# An antibody Fv against a Paenibacillaceae glutaredoxin domain protein

The binder covered a helical stretch and its neighbouring loops on a glutaredoxin domain-containing protein from Paenibacillaceae, a surface mixing charged and hydrophobic side chains with exposed backbone.

Target: MSDINQTEPIRIYTIPTCSDCHFAKRYFNEKKIAFIEFNCEEDMKYAEEVLELTGKQIVPTIVIQEKVFIGFAENLNEISKLLQ

Starting design: VH: QVQLQQSDAELVKPGASVKISCKASGYNFTDYLMHWVKQKPEQGLEWIGYILPRNGRTKYNEKFKGKATLTADKSSSTAYMQLNSLTSEDSAVYFCKMFKGNYWGQGTTLTVSS VL: DIVMTQSQKFMSTSLGNRVSVTCKASQNIQNLLAWFQQKPGQSPKTLIYSATKRHSGVPDRFTGSGSGTDFTLTINNVQSEDLAEYFCQQTFELPFTFGGGTKLEIK

Here is the predicted structure of the unmutated complex.
Amino acid sequence: MSDINQTEPIRIYTIPTCSDCHFAKRYFNEKKIAFIEFNCEEDMKYAEEVLELTGKQIVPTIVIQEKVFIGFAENLNEISKLLQ
Amino acid sequence: QVQLQQSDAELVKPGASVKISCKASGYNFTDYLMHWVKQKPEQGLEWIGYILPRNGRTKYNEKFKGKATLTADKSSSTAYMQLNSLTSEDSAVYFCKMFKGNYWGQGTTLTVSS
Amino acid sequence: DIVMTQSQKFMSTSLGNRVSVTCKASQNIQNLLAWFQQKPGQSPKTLIYSATKRHSGVPDRFTGSGSGTDFTLTINNVQSEDLAEYFCQQTFELPFTFGGGTKLEIK
């Protein structure tokens, strides 16, 4: 547990109607992995943050340990390995 | 009410520089990207780039790197675009735009004449 | 860069008719497409965002359709104030790009 407290929590950018976003949140919840959700429909600035991170406006966008993932299901293998 | 008020039209000589301003009101200026767009007659619209006023971070269309420099003054809620080494190809109407709420400035006409 | 193509540069119609303005993207942009109206001497005004969603204050005779690569702005019951140029823009990825525009004349 030493330097884990300095690791930024997972950030996930979503919209309410995004099925891949729901899959990502369920995965993190079931594995008891903490995350912060940024709902792009609640405030356009979160969609603009996605644009800054990726150059694209695609959700979910997931930030884990400085790595940025565009989409969850497509990246599940890599994400699961990173979180082991 | 969101308003984007741009500076007046400019007539300049080739080789000069110009700084166009866009004063924002009616929203939190520091939280949203300010975008800039060029419109030439008969040529349509081109996206120049954006700035995030909170921290000054910018992103440019590659076509405008070295031509345009975007800055922002948080205290006056004003975004600026400087255009360098002007040529007749820079003659256009320039707009600031914010995508939240889809507001456009009124445009600033730049004429570069020899 | 994503190329946005409006194949018709000019269109002419009569009051009360239906007209459709088309826009094609060079790659899949999902629904991240906006339509703008620009009247002579004015700045552009947003009509449609997210391909189909009407901006506040826009009459419901303006409708947007399409997704992926093929998009259409339809103007029903054309009015004299609809004399304008219409542009599409993709907001899917940087650099944002615009169609070349379609000028609508009303006979």

Every structure was predicted, and every verdict on binding was computed from those structures, not measured. Numbering is sequential along each chain; binder residues are marked VH or VL, and unmarked residues belong to the target.

Initially, VH lay along the stretch from Asp43 to Glu52, while VL met Leu51 and the loop from Gly55 to Ile58.

## 1. VH Arg54→Lys and VL His55→Gln

Neither original residue, in CDR-H2 and CDR-L2 respectively, touched the target steadily. So substituted, the binder was predicted to bind more readily, and both changes were kept. The new residues also lacked steady contacts, leaving the gain unexplained.

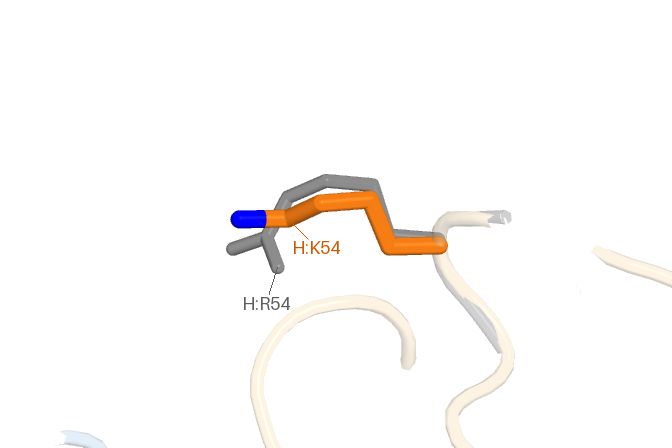
VH Arg54→Lys, old side chain gray and new orange, with no target residue (blue in other close-ups) near enough to draw. Each close-up shows one of several predicted models, with close polar atoms joined by dashes; the text follows the consensus of the predictions, so the two can differ.

## 2. VH Asp31→Thr and VH Leu33→Phe

In CDR-H1, VH Asp31 grazed Lys45 and Glu48, while VH Leu33 lay against Glu48 and Glu52, its backbone hydrogen-bonded to Glu48. The prediction was a severe impairment. No reliable binding arrangement emerged; the larger ring may have crowded the helix.

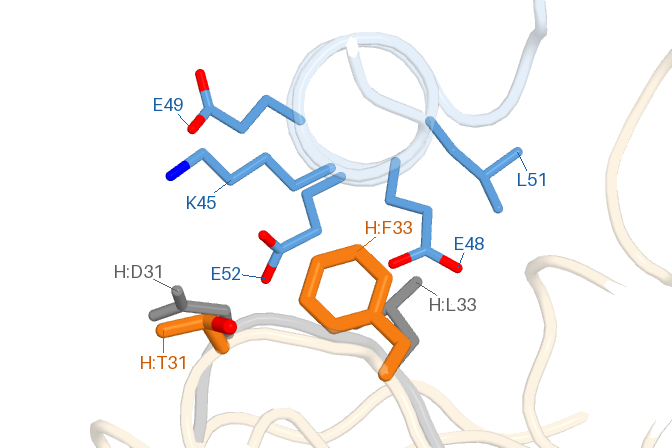
VH Asp31→Thr and Leu33→Phe overlaid on the earlier pose, with target Lys45, Glu48, Glu49, Leu51 and Glu52.

## 3. VH Tyr32→Asn and VH Leu52→Pro

VH Tyr32 hydrogen-bonded to Asp43 and rested on Lys45; VH Leu52 brushed Glu52. Computationally, this variant bound far less favorably than the best design so far. Its placement was uncertain. Asparagine may have fallen short of Asp43, or proline may have distorted CDR-H2.

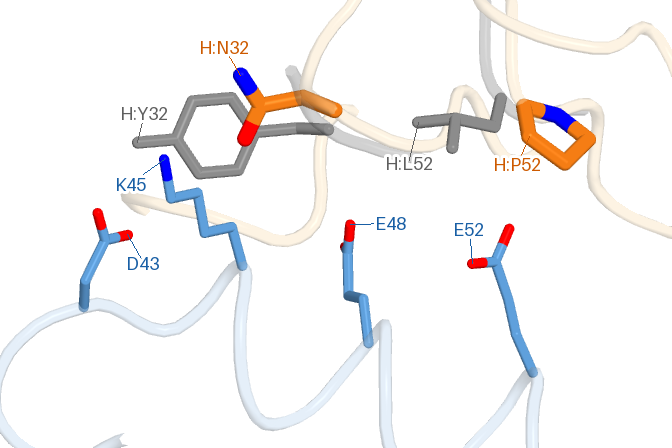
VH Tyr32→Asn and Leu52→Pro, with target Asp43, Lys45, Glu48 and Glu52.

## 4. VH Leu52→Arg and VL Leu94→His

VH Leu52 just reached Glu52, while VL Leu94 in CDR-L3 covered Leu51 and Gly55, bonding backbone to backbone with the latter. Predicted affinity decreased.

VL His94 preserved those contacts, and VH Arg52 formed a salt bridge with Glu52. VH Arg57 lost its own bridge to Glu52, suggesting a mere exchange of partners. Other VH contacts appeared with Asp43, Met44 and Glu48, so the decline had no evident explanation.

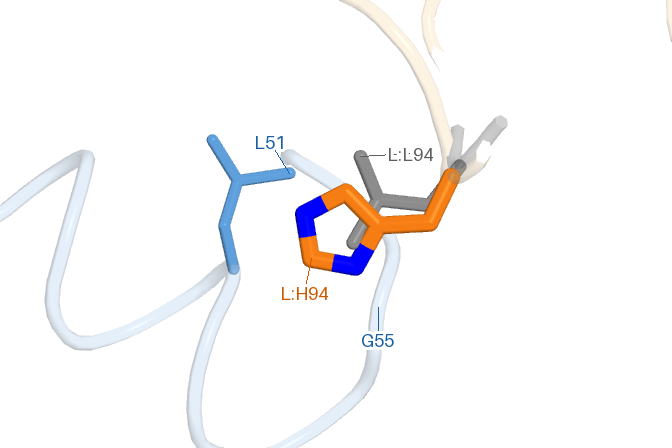
VL Leu94→His, with target Leu51 and Gly55.

## 5. VH Tyr32→Glu and VL Phe92→Tyr

VH Tyr32 engaged Asp43 and Lys45; VL Phe92 leaned on Ile58 and shared a backbone hydrogen bond with Gln57. The binder was now expected to bind far less readily. It could not be positioned reliably, perhaps because the glutamate repelled Asp43, although the VL change may have contributed.

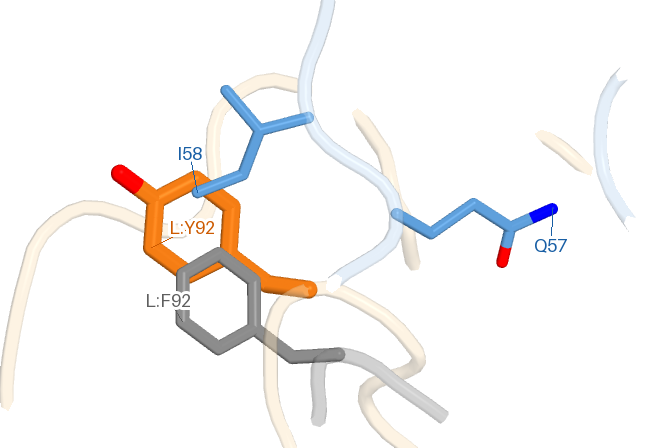
VL Phe92→Tyr, with target Gln57 and Ile58.

## 6. VH Tyr32→Arg and VL Phe96→Gly

This round replaced the VH ring beside Asp43 and Lys45 and a CDR-L3 ring against Leu51. A large impairment was predicted. No dependable complex emerged. Arginine could in principle pair with Asp43, but glycine offered nothing to cover Leu51, and losing either ring may have been costly.

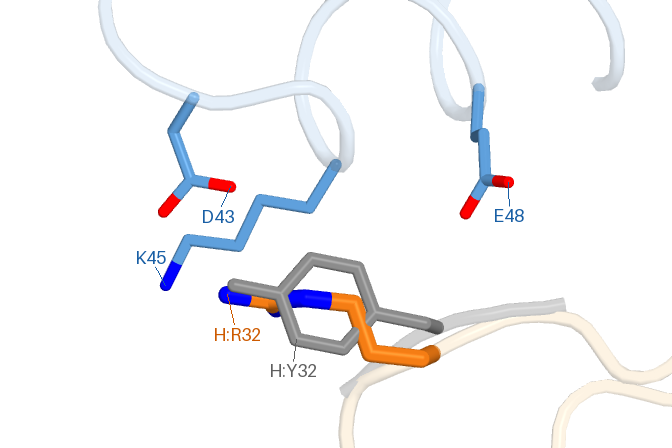
VH Tyr32→Arg overlaid on the earlier pose, with target Asp43, Lys45 and Glu48.

## 7. VH Lys100→Phe and VL Gln55→Tyr

VH Lys100 in CDR-H3 lay against Met44, whereas VL Gln55 had no lasting contact. In the calculation, the variant compared very unfavorably with the best design so far. Its position was unresolved; possibly a rigid ring fitted poorly where flexible lysine had served.

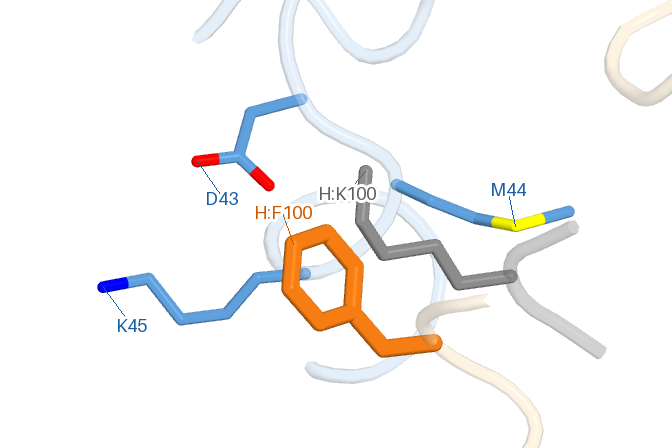
VH Lys100→Phe, with target Asp43, Met44 and Lys45.

## 8. VL Leu94→Met and VL Phe96→Ser

Both original residues touched Leu51, and VL Leu94 also held Gly55. Modelled affinity fell sharply. With no trustworthy geometry, the cause remained uncertain, though small, polar serine would probably shelter Leu51 poorly.

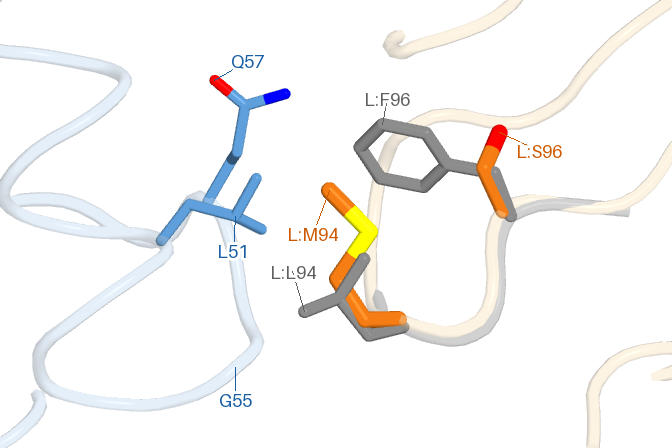
VL Leu94→Met and Phe96→Ser overlaid on the earlier pose, with target Leu51, Gly55 and Gln57.

## 9. VH Tyr50→Glu and VL Leu32→Ile

VH Tyr50 in CDR-H2 spanned Leu51 and Glu52, and VL Leu32 in CDR-L1 met Gln57. The altered binder was predicted to bind much less readily. No convincing fit was found, plausibly because glutamate removed aromatic surface and brought negative charge near Glu52.

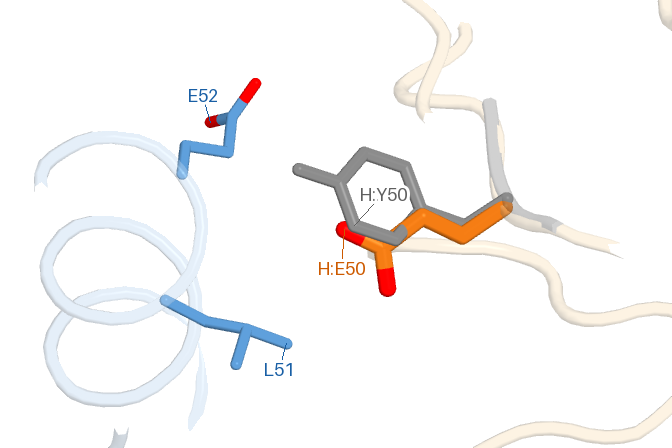
VH Tyr50→Glu overlaid on the earlier pose, with target Leu51 and Glu52.

## 10. VH Leu52→Asn and VL Gln30→Arg

VH Leu52 and VL Gln30 only skimmed Glu52 and Gln57, respectively. The prediction was an improvement, and both substitutions were carried forward.

VH Asn52 sat against Glu52 and hydrogen-bonded to it, while VL Arg30 reached Ile58. An amide suits a carboxylate better than leucine does, and these gains together may have outweighed the lost salt bridge from VH Arg57 to Glu52.

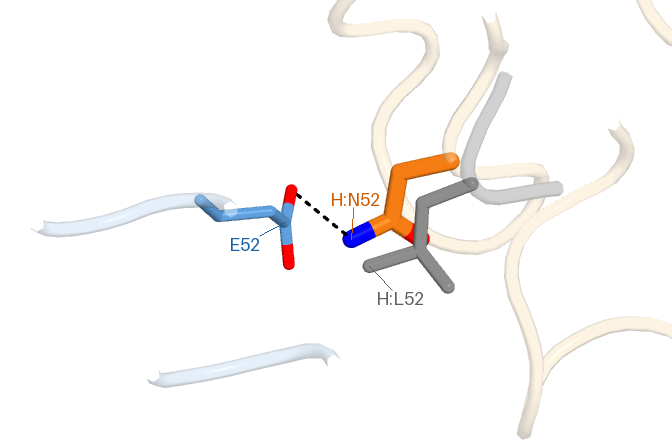
VH Leu52→Asn, with target Glu52.

## 11. VH Leu33→Lys and VL Thr91→Leu

VH Leu33 rested on Glu48 and Glu52, bonding to Glu48 through its backbone as VL Thr91 did to Gln57. Computationally, the variant bound far less favorably than the best design so far.

Those bonds survived, and VH Lys33 added a salt bridge to Glu52 and a hydrogen bond to the Glu48 backbone. However, VH Tyr50 left Leu51 and Glu52, and VH Tyr32 left Met44. The polar gains apparently did not repay the lost packing.

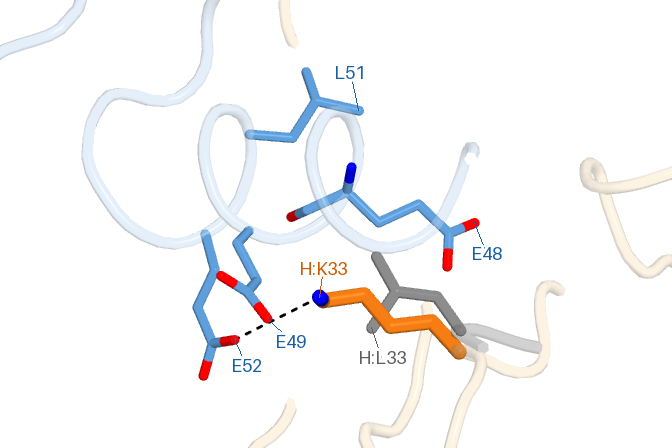
VH Leu33→Lys, with target Glu48, Glu49, Leu51 and Glu52.

## 12. VH Asp31→Leu and VL Leu32→Arg

VH Asp31 grazed Lys45, and VL Leu32 lay against Gln57. Predicted affinity roughly matched the best design so far, which was retained. Both replacements made similar contacts, suggesting tolerant positions, although VH Tyr50 lost Leu51 and VL Thr91 lost its bond to Gln57.

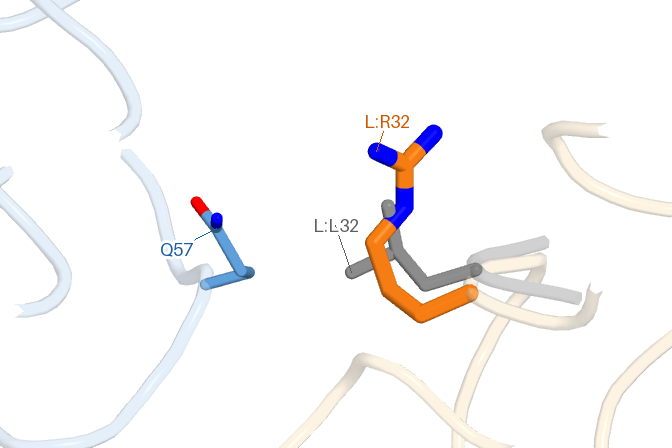
VL Leu32→Arg, with target Gln57.

## 13. VH Tyr32→Leu and VL Leu94→Ile

VH Tyr32 hydrogen-bonded to Asp43 and covered Asp43 through Lys45; VL Leu94 touched Leu51 and Gly55. The binder was now expected to bind far less readily.

VH Leu32 met Met44, Lys45 and Glu48 but lost Asp43, while VL Ile94 held Gly55 but lost Leu51. Hydrophobicity alone seemed insufficient: leucine lacks tyrosine's hydroxyl, and isoleucine branches closer to the backbone than leucine.

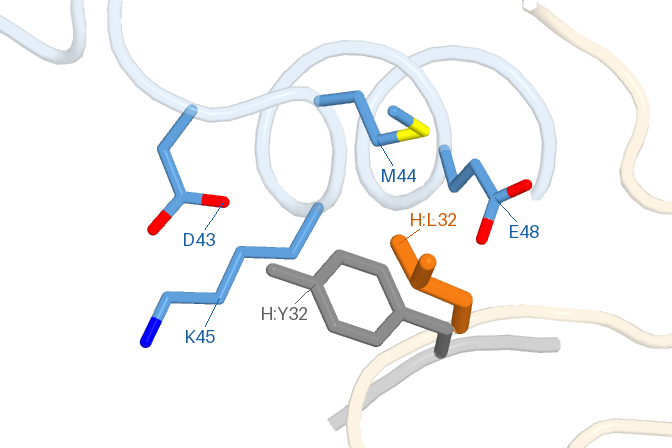
VH Tyr32→Leu, with target Asp43, Met44, Lys45 and Glu48.

## 14. VH Asn52→Leu and VL Gln55→His

These reversions replaced VH Asn52, hydrogen-bonded to Glu52, and VL Gln55, which had no steady partner. An impairment was predicted.

VH Leu52 scarcely reached Glu52, and VH Tyr32 lost Met44, although salt bridges returned from VH Asp31 to Lys45 and VH Arg57 to Glu52. This supported a role for the asparagine without isolating it.

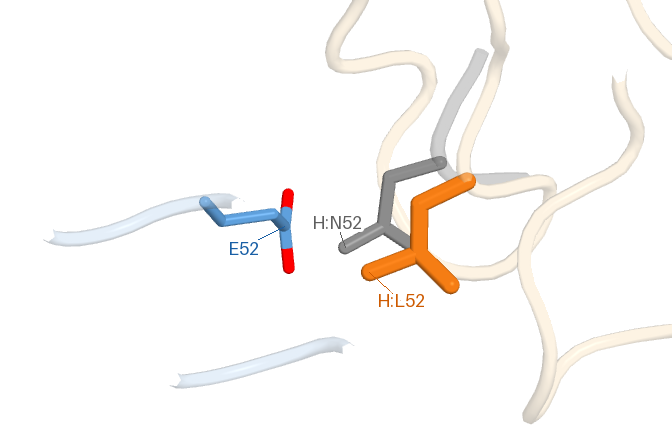
VH Asn52→Leu, with target Glu52.

## 15. VH Phe99→Leu and VL Arg30→Phe

VH Phe99 in CDR-H3 brushed Met44 and Glu48, while VL Arg30 rested on Ile58. Computationally, the variant compared favorably with the best design so far, and replaced it.

VH Leu99 settled against Met44, whereas VL Phe30 made no steady contact. VH Asp31 gained packing against Lys45, as did VL Phe92 against Lys56, but VH Tyr50 lost Leu51. Leucine may have fitted Met44 better, though either substitution could have been responsible.

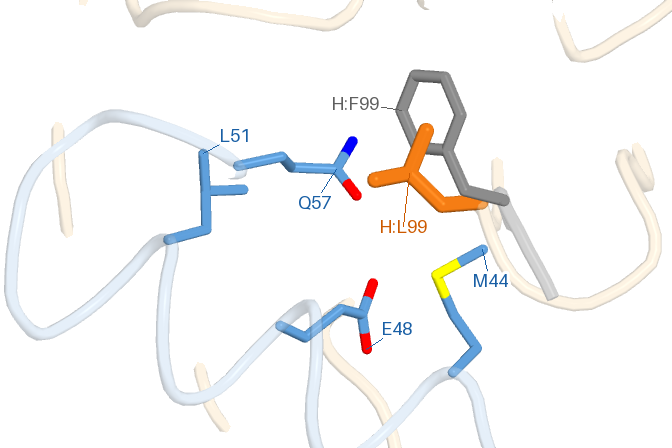
VH Phe99→Leu, with target Met44, Glu48, Leu51 and Gln57.

## What the predictions favored

The best design overall came from round 15 and carried VH Leu52→Asn, Arg54→Lys and Phe99→Leu with VL Gln30→Phe and His55→Gln. It was predicted to bind far better than the start, with a confidently modelled interface.

Final design: VH: QVQLQQSDAELVKPGASVKISCKASGYNFTDYLMHWVKQKPEQGLEWIGYINPKNGRTKYNEKFKGKATLTADKSSSTAYMQLNSLTSEDSAVYFCKMLKGNYWGQGTTLTVSS VL: DIVMTQSQKFMSTSLGNRVSVTCKASQNIFNLLAWFQQKPGQSPKTLIYSATKRQSGVPDRFTGSGSGTDFTLTINNVQSEDLAEYFCQQTFELPFTFGGGTKLEIK

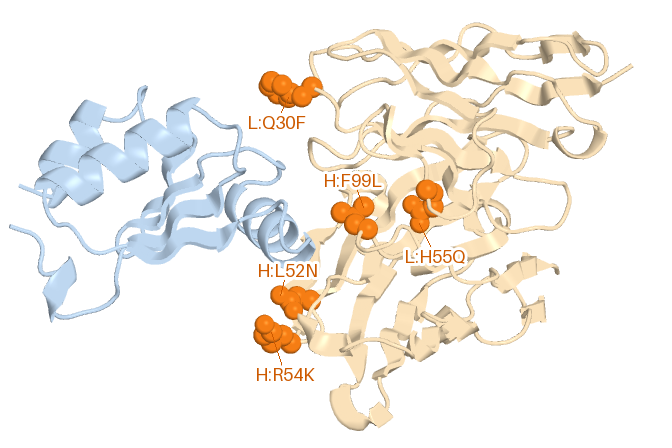
The final complex, target pale blue and binder pale orange, with side chains differing from the start as orange spheres.

Along the helix, the predictions favored tyrosine at VH 32 for Asp43 through Lys45, leucine at VH 33 against Glu48, and VH Tyr50 with a small hydrogen-bond donor, VH Asn52, at Glu52. Met44 suited the aliphatic chains of VH Leu99 and Lys100. Leu51 suited hydrophobic cover from VL Leu94 and Phe96, while the CDR-L3 backbone held Gly55 and Gln57.

The predictions disfavored variants that removed the rings at VH 32, VH 50 or VL 96, placed glutamate near the target's acids, or enlarged VH 33 or VH 100. Added salt bridges did not ensure improvement. Because substitutions always came in pairs, each single-position preference remained an inference.